Researcher: The target is a Stenotrophomonas lipoprotein, or possibly one domain of it: MTLRSVVTATLLAGLFAGCASSTPRPDPGADAPRHPSIAADASPVPAFTGGGAGWSIEIASTGKGNHDATLTVAGRSNAGTLRYLGQPAGAPSSLTVLHGELGKQPTIVEIKREPCRNAEGVDTSASVQVTVEGQPQRRGCGFLAVY

The starting design is a 64-residue minibinder: QRRTISEREADRLGRRALRAFRRGEMTVFEMVNEAGEYKNSNPEAYQRYYSHVEEALRELEARQ

The predicted pose of the binder on its target:
């Protein structure tokens, strides 16, 4: 059986060629959808005031695990931002680690909830250790606010 | 960069970092930054790495 069929397909319902731009894909950049450090990290340090002989530190939470802090040594103050590192699970909840910069110098602050008797003989609620690049480490006592 | 590592890996990396610190090749501040990369690892992993940071901090205190 020999029959030839010509099929002409003409599409004239030419509607708008969408000029909708491509949007970036919603996929995260190079990272997997799971981010290791996104756990909700309310800082356990709403405020801390403490120090030792010839020095003091004031720390105040600014939200999202960040803190404004001022270290005063011999009447000279250096301020900056410290970030909460998170609490190691299974460790005593007494240890809190903040790090960042004070006066643009790398700084680590470790606060432990524990009885601490300061140089004036006052029992305080926490001990503190401050490590600033280029300075001696400082250990002292202070009051850690709760809530 | 944030990574998930096991407790065994964290201990090994912490020991390596502590040796680098002792050789003057790594500061304790760099060690703390690395610890922050393991923040969402299992709890024992973060704690195990951080124990080596605490040792470095003790060694710094002893030098002063």
């Amino acid at each position: 059986m020999t029959l030839r069929s010509v099929v002409t397909a003409t599409l004239l319902a030419g509607l708008f060629a969408g000029c909708a731009s491509s949007t970036p894909r919603p996929d995260p950049g190079a990272d997997a959808p799971r981010h290791p450090s996104i756990a909700a990290d309310a800082s356990p340090v709403p405020a801390f005031t403490g120090g030792g002989a010839g020095w003091s530190i004031e720390i105040a939470s600014t939200g999202k695990g960040n803190h404004d802090a001022t270290l005063t040594v011999a009447g000279r103050s250096n301020a900056g931002t410290l970030r909460y590192l998170g609490q190691p699970a299974g460790a005593p909840s007494s240890l809190t680690v903040l790090h960042g910069e004070l006066g643009k110098q790398p700084t680590i602050v470790e606060i432990k909830r524990e009885p601490c008797r300061n140089a004036e003989g006052v029992d305080t609620s926490a001990s503190v250790q401050v490590t600033v690049e280029g300075q001696p480490q400082r250990r002292g006592c202070g009051f850690l606010a709760v809530y | 960069q944030r990574r998930t590592i096991s407790e065994r890996e964290a201990d090994r990396l912490g020991r390596r970092a502590l040796r680098a610190f002792r050789r003057g090749e790594m500061t304790v501040f760099e060690m703390v930054n690395e610890a922050g990369e393991y923040k969402n690892s299992n709890p024992e992993a973060y704690q195990r790495y951080y124990s080596h940071v605490e040792e470095a901090l003790r060694e710094l205190e002893a030098r002063q």

Where do they meet?

Modeller: On target strands bearing Val97, His99, Ile108, Glu110 and Thr131, and on the neighbouring loops. The binder uses its second and third helices. All structures and effects on binding here are computed, and none is measured. Each step is compared with the template, the best design so far.

Researcher: The first mutation is N40F. What happens?

Modeller: It is a predicted gain and becomes the template. Neither asparagine nor phenylalanine at this binder loop position touches the target steadily, so the contacts don't explain it.

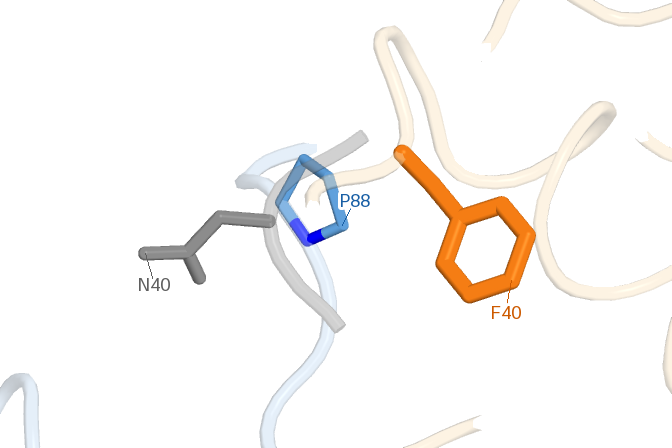
N40F near target Pro88, with the old binder overlaid on the new pose; old side chains are gray, new ones orange and target residues blue. Dashes in these pictures mark polar contacts in a single prediction; a bond that most other predictions lack is treated as absent in the text.

Researcher: What about L57K, in helix 3?

Modeller: Predicted affinity decreases sharply. Leu57 lies against target Thr131 and makes a backbone hydrogen bond to Gln137. In a different pose, lysine forms a salt bridge with target Glu110, hydrogen bonds to Gln129 and touches Gln137. These polar contacts apparently cannot make up for the original fit, so Leu57 stays.

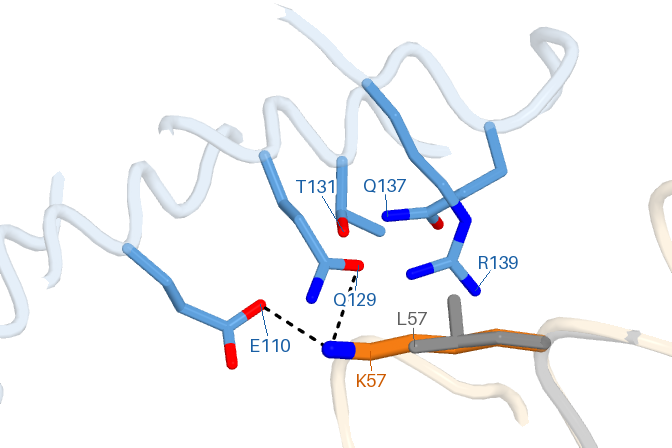
L57K with target Glu110, Gln129, Thr131 and Gln137, the old binder overlaid on the new pose.

Researcher: And F29Y, in helix 2?

Modeller: That is a much poorer predicted binder. Phe29 nestles among target Pro106, Thr107, Ile108, Thr131 and Glu133, whereas the variant has no reliable placement. Tyrosine adds only a hydroxyl, which may lack room or a hydrogen-bond partner here.

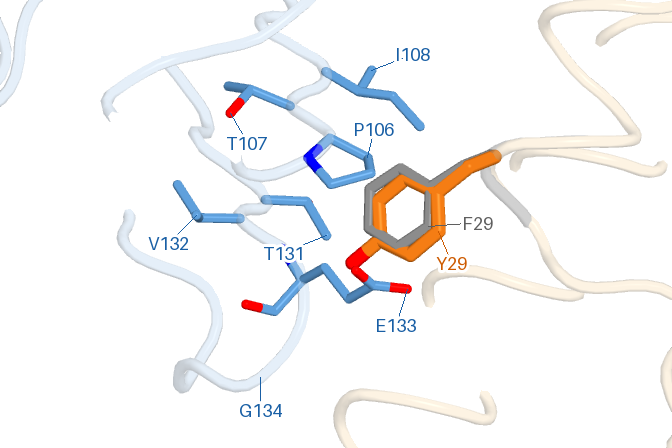
F29Y overlaid on the earlier pose, near target Pro106, Ile108 and Glu133.

Researcher: How does F29I fare?

Modeller: It is a large predicted loss, with no dependable pose. Isoleucine is nonpolar but shorter and branched near the backbone, so it probably cannot cover the patch as a flat ring does.

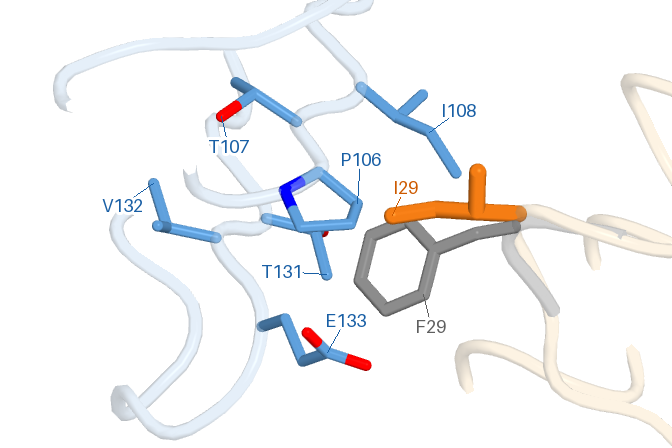
F29I overlaid on the earlier pose, near target Pro106, Ile108 and Thr131.

Researcher: What does Y46D do in helix 3?

Modeller: It is predicted to be very damaging. The template's Tyr46 rests on target Gln87, and with aspartate the docking becomes uncertain. A short, charged group is presumably a poor substitute for a broad ring against this loop.

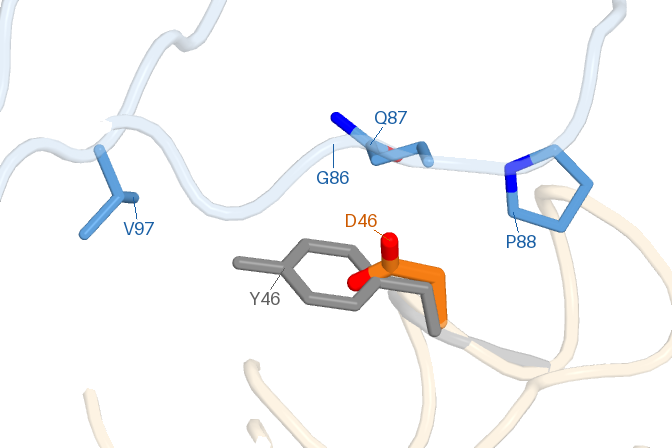
Y46D overlaid on the earlier pose, near target Gln87, Pro88 and Val97.

Researcher: And F29K?

Modeller: Predicted affinity decreases steeply, and no clear pose emerges. Although target Glu133 is nearby, a flexible, charged chain seems unable to replace the ring's packing against Pro106 and Ile108.

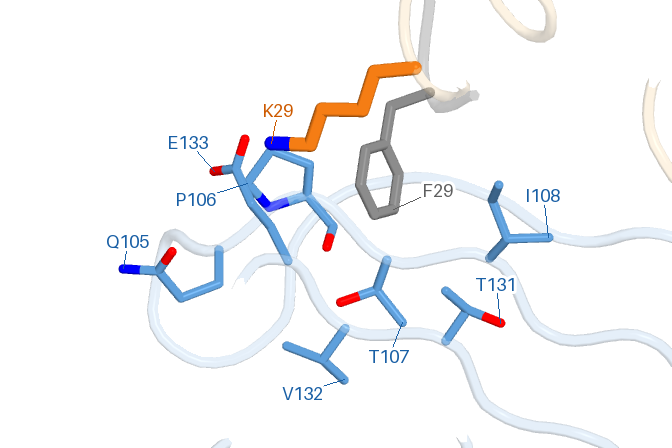
F29K overlaid on the earlier pose, near target Pro106, Ile108 and Glu133.

Researcher: What comes of Y46L?

Modeller: A large predicted loss, with the binder's position unresolved. Leucine avoids aspartate's charge yet fares badly too, suggesting that the size or flatness of the ring beside target Gln87 matters.

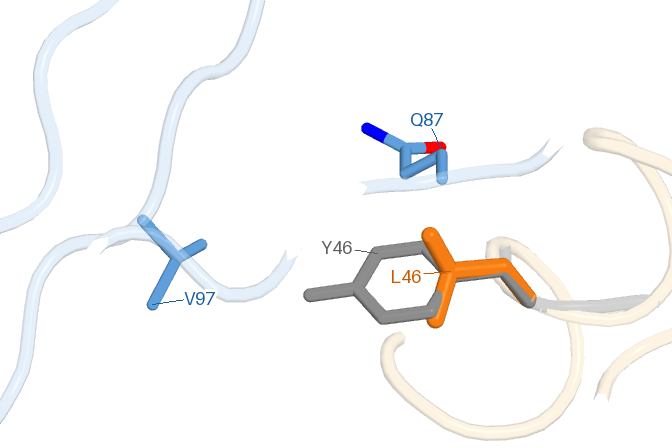
Y46L overlaid on the earlier pose, near target Gln87 and Val97.

Researcher: Next is P43Y, near the start of helix 3.

Modeller: This is a far poorer predicted binder. Pro43 sits against target Ala89 and Gly90, while the variant finds no convincing pose. Tyrosine may crowd that loop, or proline's rigid backbone may be needed to shape the start of the helix.

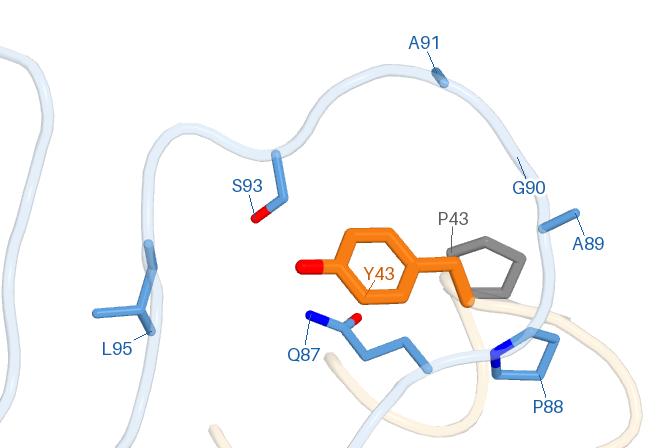
P43Y overlaid on the earlier pose, near target Pro88, Ala89 and Gly90.

Researcher: What about G36Y, in helix 2?

Modeller: It is predicted to be severely damaging. Gly36 only grazes target Leu85, and the variant cannot be placed reliably. Having no side chain may be what lets the helix approach this closely.

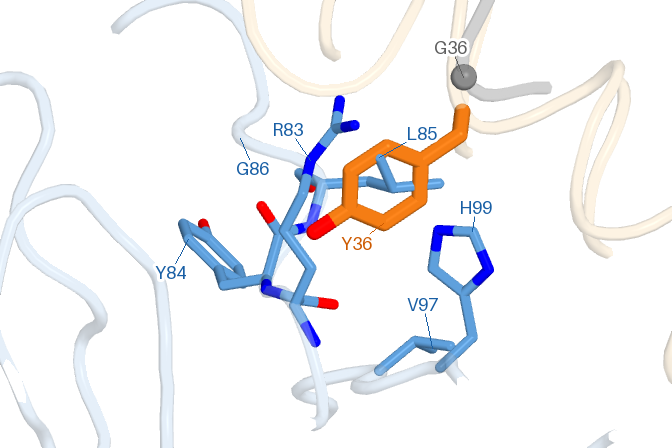
G36Y overlaid on the earlier pose, near target Leu85, Val97 and His99.

Researcher: How does F40I+N42L+Y46I+L57F turn out?

Modeller: Predicted affinity decreases greatly, and the pose is uncertain. Binder loop residues Phe40 and Asn42 have no lasting target contacts, while Tyr46 meets Gln87 and Leu57 meets Thr131. Losing the ring at 46 fits earlier steps, but no mutation can be singled out.

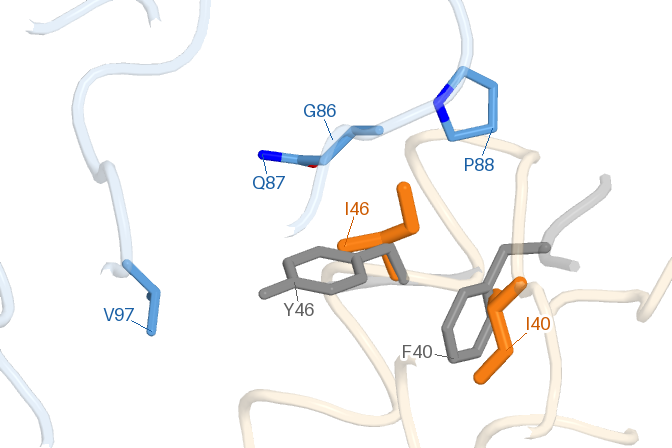
Y46I and F40I overlaid on the earlier pose, near target Gln87, Pro88 and Val97.

Researcher: And P43L?

Modeller: That is a large predicted loss, with no trustworthy pose to replace proline's contacts with target Ala89 and Gly90. Leucine is smaller than tyrosine, but it too is bulkier than proline and lacks its backbone constraint.

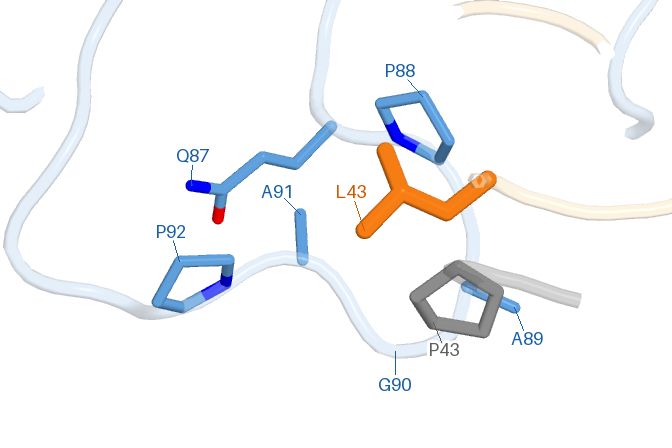
P43L near target Pro88, Ala89 and Gly90.

Researcher: What happens with E61S, late in helix 3?

Modeller: The variant is a much poorer predicted binder and has no settled pose. Glu61 touches target Gln137, makes a backbone hydrogen bond to it and forms a salt bridge with Arg139. Serine may be too short to engage this edge of the site.

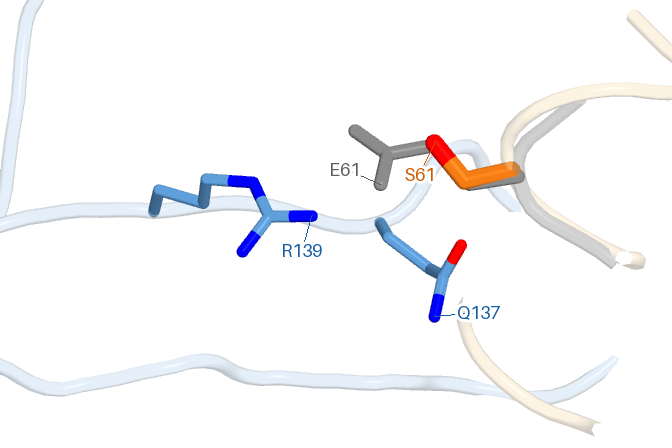
E61S overlaid on the earlier pose, near target Gln137 and Arg139.

Researcher: And F29L+G36A+N42L+L57I?

Modeller: The set is predicted to be very damaging, leaving the docking unclear. It alters the binder side chains facing target Ile108, Leu85 and Thr131, plus a loop residue without steady contacts. Replacing Phe29 is a plausible cause, though this step cannot isolate it.

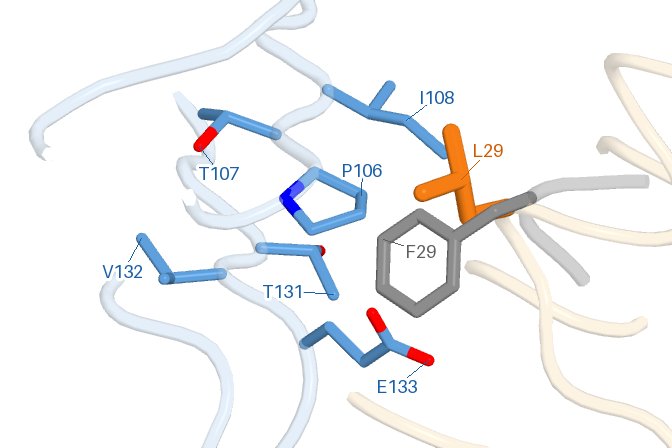
F29L near target Pro106, Ile108 and Thr131.

Researcher: What does Q47L do in helix 3?

Modeller: Predicted affinity increases, and this becomes the template. Gln47 brushes target Ser93, whereas leucine brushes Leu95, plausibly a better match for a nonpolar side chain. Binder Tyr50 also gains packing against Glu110, while Glu61 loses its backbone hydrogen bond to Gln137. With such light direct contact, the cause is uncertain.

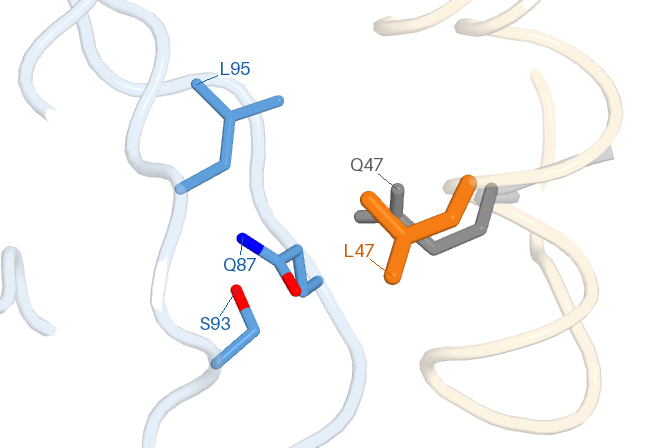
Q47L near target Gln87, Ser93 and Leu95.

Researcher: How about L57F alone?

Modeller: It is a large predicted loss, without a reliable pose. The ring may be too bulky for the space leucine fills against target Thr131. Together with the lysine result, this suggests that leucine's particular fit matters.

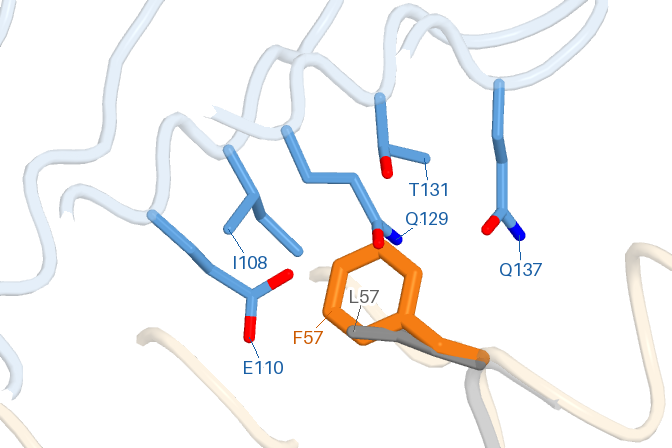
L57F overlaid on the earlier pose, near target Glu110, Thr131 and Gln137.

Researcher: And P43A?

Modeller: Predicted affinity decreases sharply, and the placement is uncertain. In this template, Pro43 leans on target Pro88. Alanine is small, so crowding cannot explain every loss at this position. Proline's ring shape or backbone rigidity is the likelier requirement.

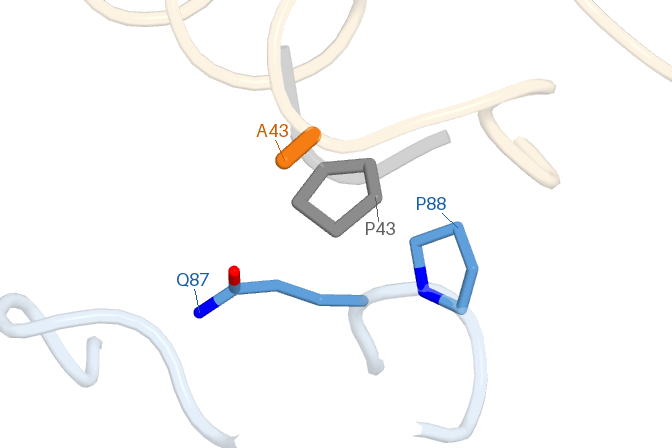
P43A overlaid on the earlier pose, near target Gln87 and Pro88.

Researcher: What is the result of Y46F?

Modeller: It is predicted to be advantageous and is carried forward. The ring loses its hydroxyl and trades target Gln87 for the nonpolar Leu85. Binder Ala35 also reaches Leu85, Asn33 hydrogen bonds to His99, and Pro43 shifts from Pro88 to Gly90. Given the aspartate and leucine results, the ring seems to be what counts, and it may settle better without a polar tip.

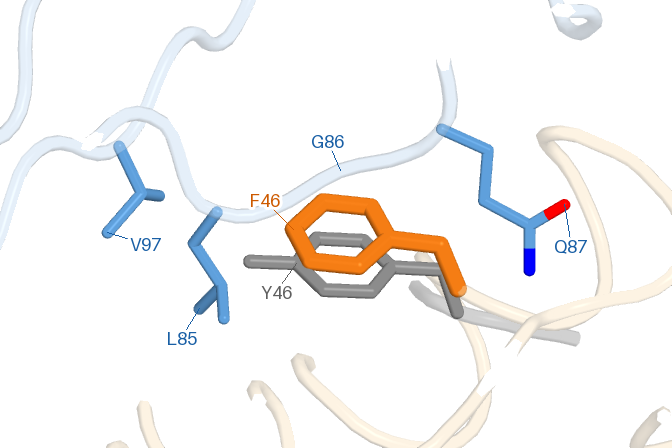
Y46F near target Leu85, Gly86, Gln87 and Val97.

Researcher: What about N33R+A35M+L47F+E61N?

Modeller: This is a better predicted binder and the new template. In helix 2, Arg33 only skims target His99, losing the hydrogen bond, and Met35 keeps alanine's contact with Leu85. Phe47 presses against Leu95, which leucine only brushed. Asn61 still touches Gln137 but gives up the Arg139 salt bridge, so that bridge is not essential in this combination.

Elsewhere, binder Val32 gains contact with Leu85 and Phe46 with Gly86 and Pro88, while Tyr50 stops packing against Glu110. Broader nonpolar contact may outweigh the lost polar bonds, but no single mutation can take the credit.

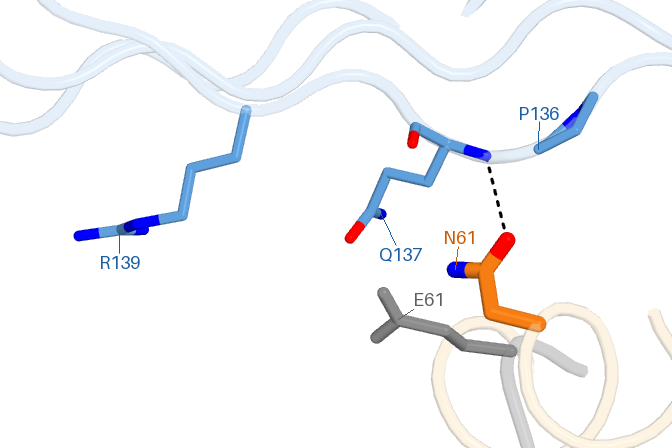
E61N near target Pro136, Gln137 and Arg139.

Researcher: And F40M?

Modeller: It is predicted to be tolerated, with little change, so the template stays. Phe40 by now rests on target Pro88, and methionine does the same. Either sizeable nonpolar side chain seems to serve.

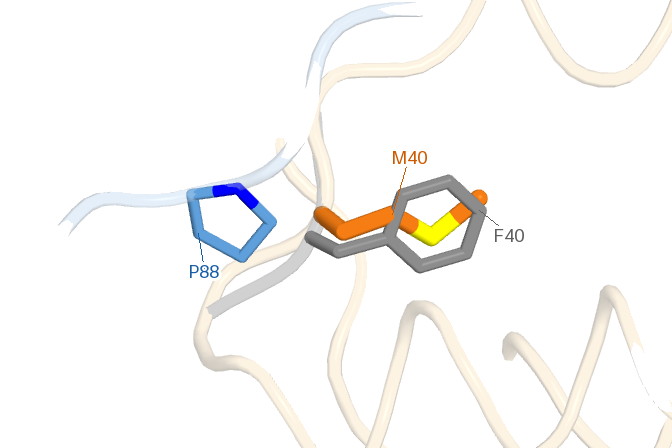
F40M beside target Pro88.

Researcher: Which design is best overall?

Modeller: The one carrying N33R+A35M+N40F+Y46F+Q47F+E61N. It is a far better predicted binder than the start, with a confidently modelled interface.

Its sequence is: QRRTISEREADRLGRRALRAFRRGEMTVFEMVREMGEYKFSNPEAFFRYYSHVEEALRELNARQ

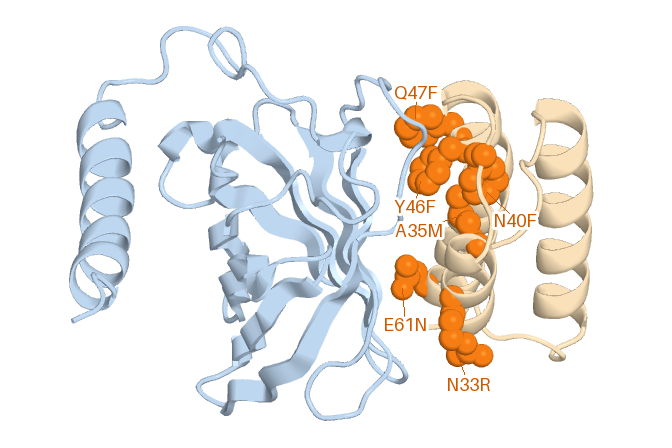
The final complex, with the target pale blue, the binder pale orange and side chains differing from the start as orange spheres.

Researcher: So what does this target want from a binder?

Modeller: The predictions favor close nonpolar packing across two neighbouring patches. On one, binder Phe29 spans target Pro106, Ile108 and Thr131, supported by Val28 and Val32 on Ile108 and by Leu57 on Thr131. On the other, binder Phe46 covers the loop from Leu85 to Pro88, with Met35 on Leu85, Phe47 on Leu95, and Pro43 and Phe40 on Pro88. Binder Tyr50, never varied, contacts Leu85, Leu95 and Val97 and hydrogen bonds to Glu110.

The favored choices are phenylalanine at 29 and 46, proline at 43, leucine at 57, a nonpolar side chain at 47, and phenylalanine or methionine at 40. At 61, glutamate and asparagine both reach target Gln137. The predictions argue against serine there, bulk at 36, losing the ring at 46, and tyrosine, isoleucine or lysine at 29. They also disfavor replacing Pro43 or Leu57, even when replacing the leucine offers a new salt bridge.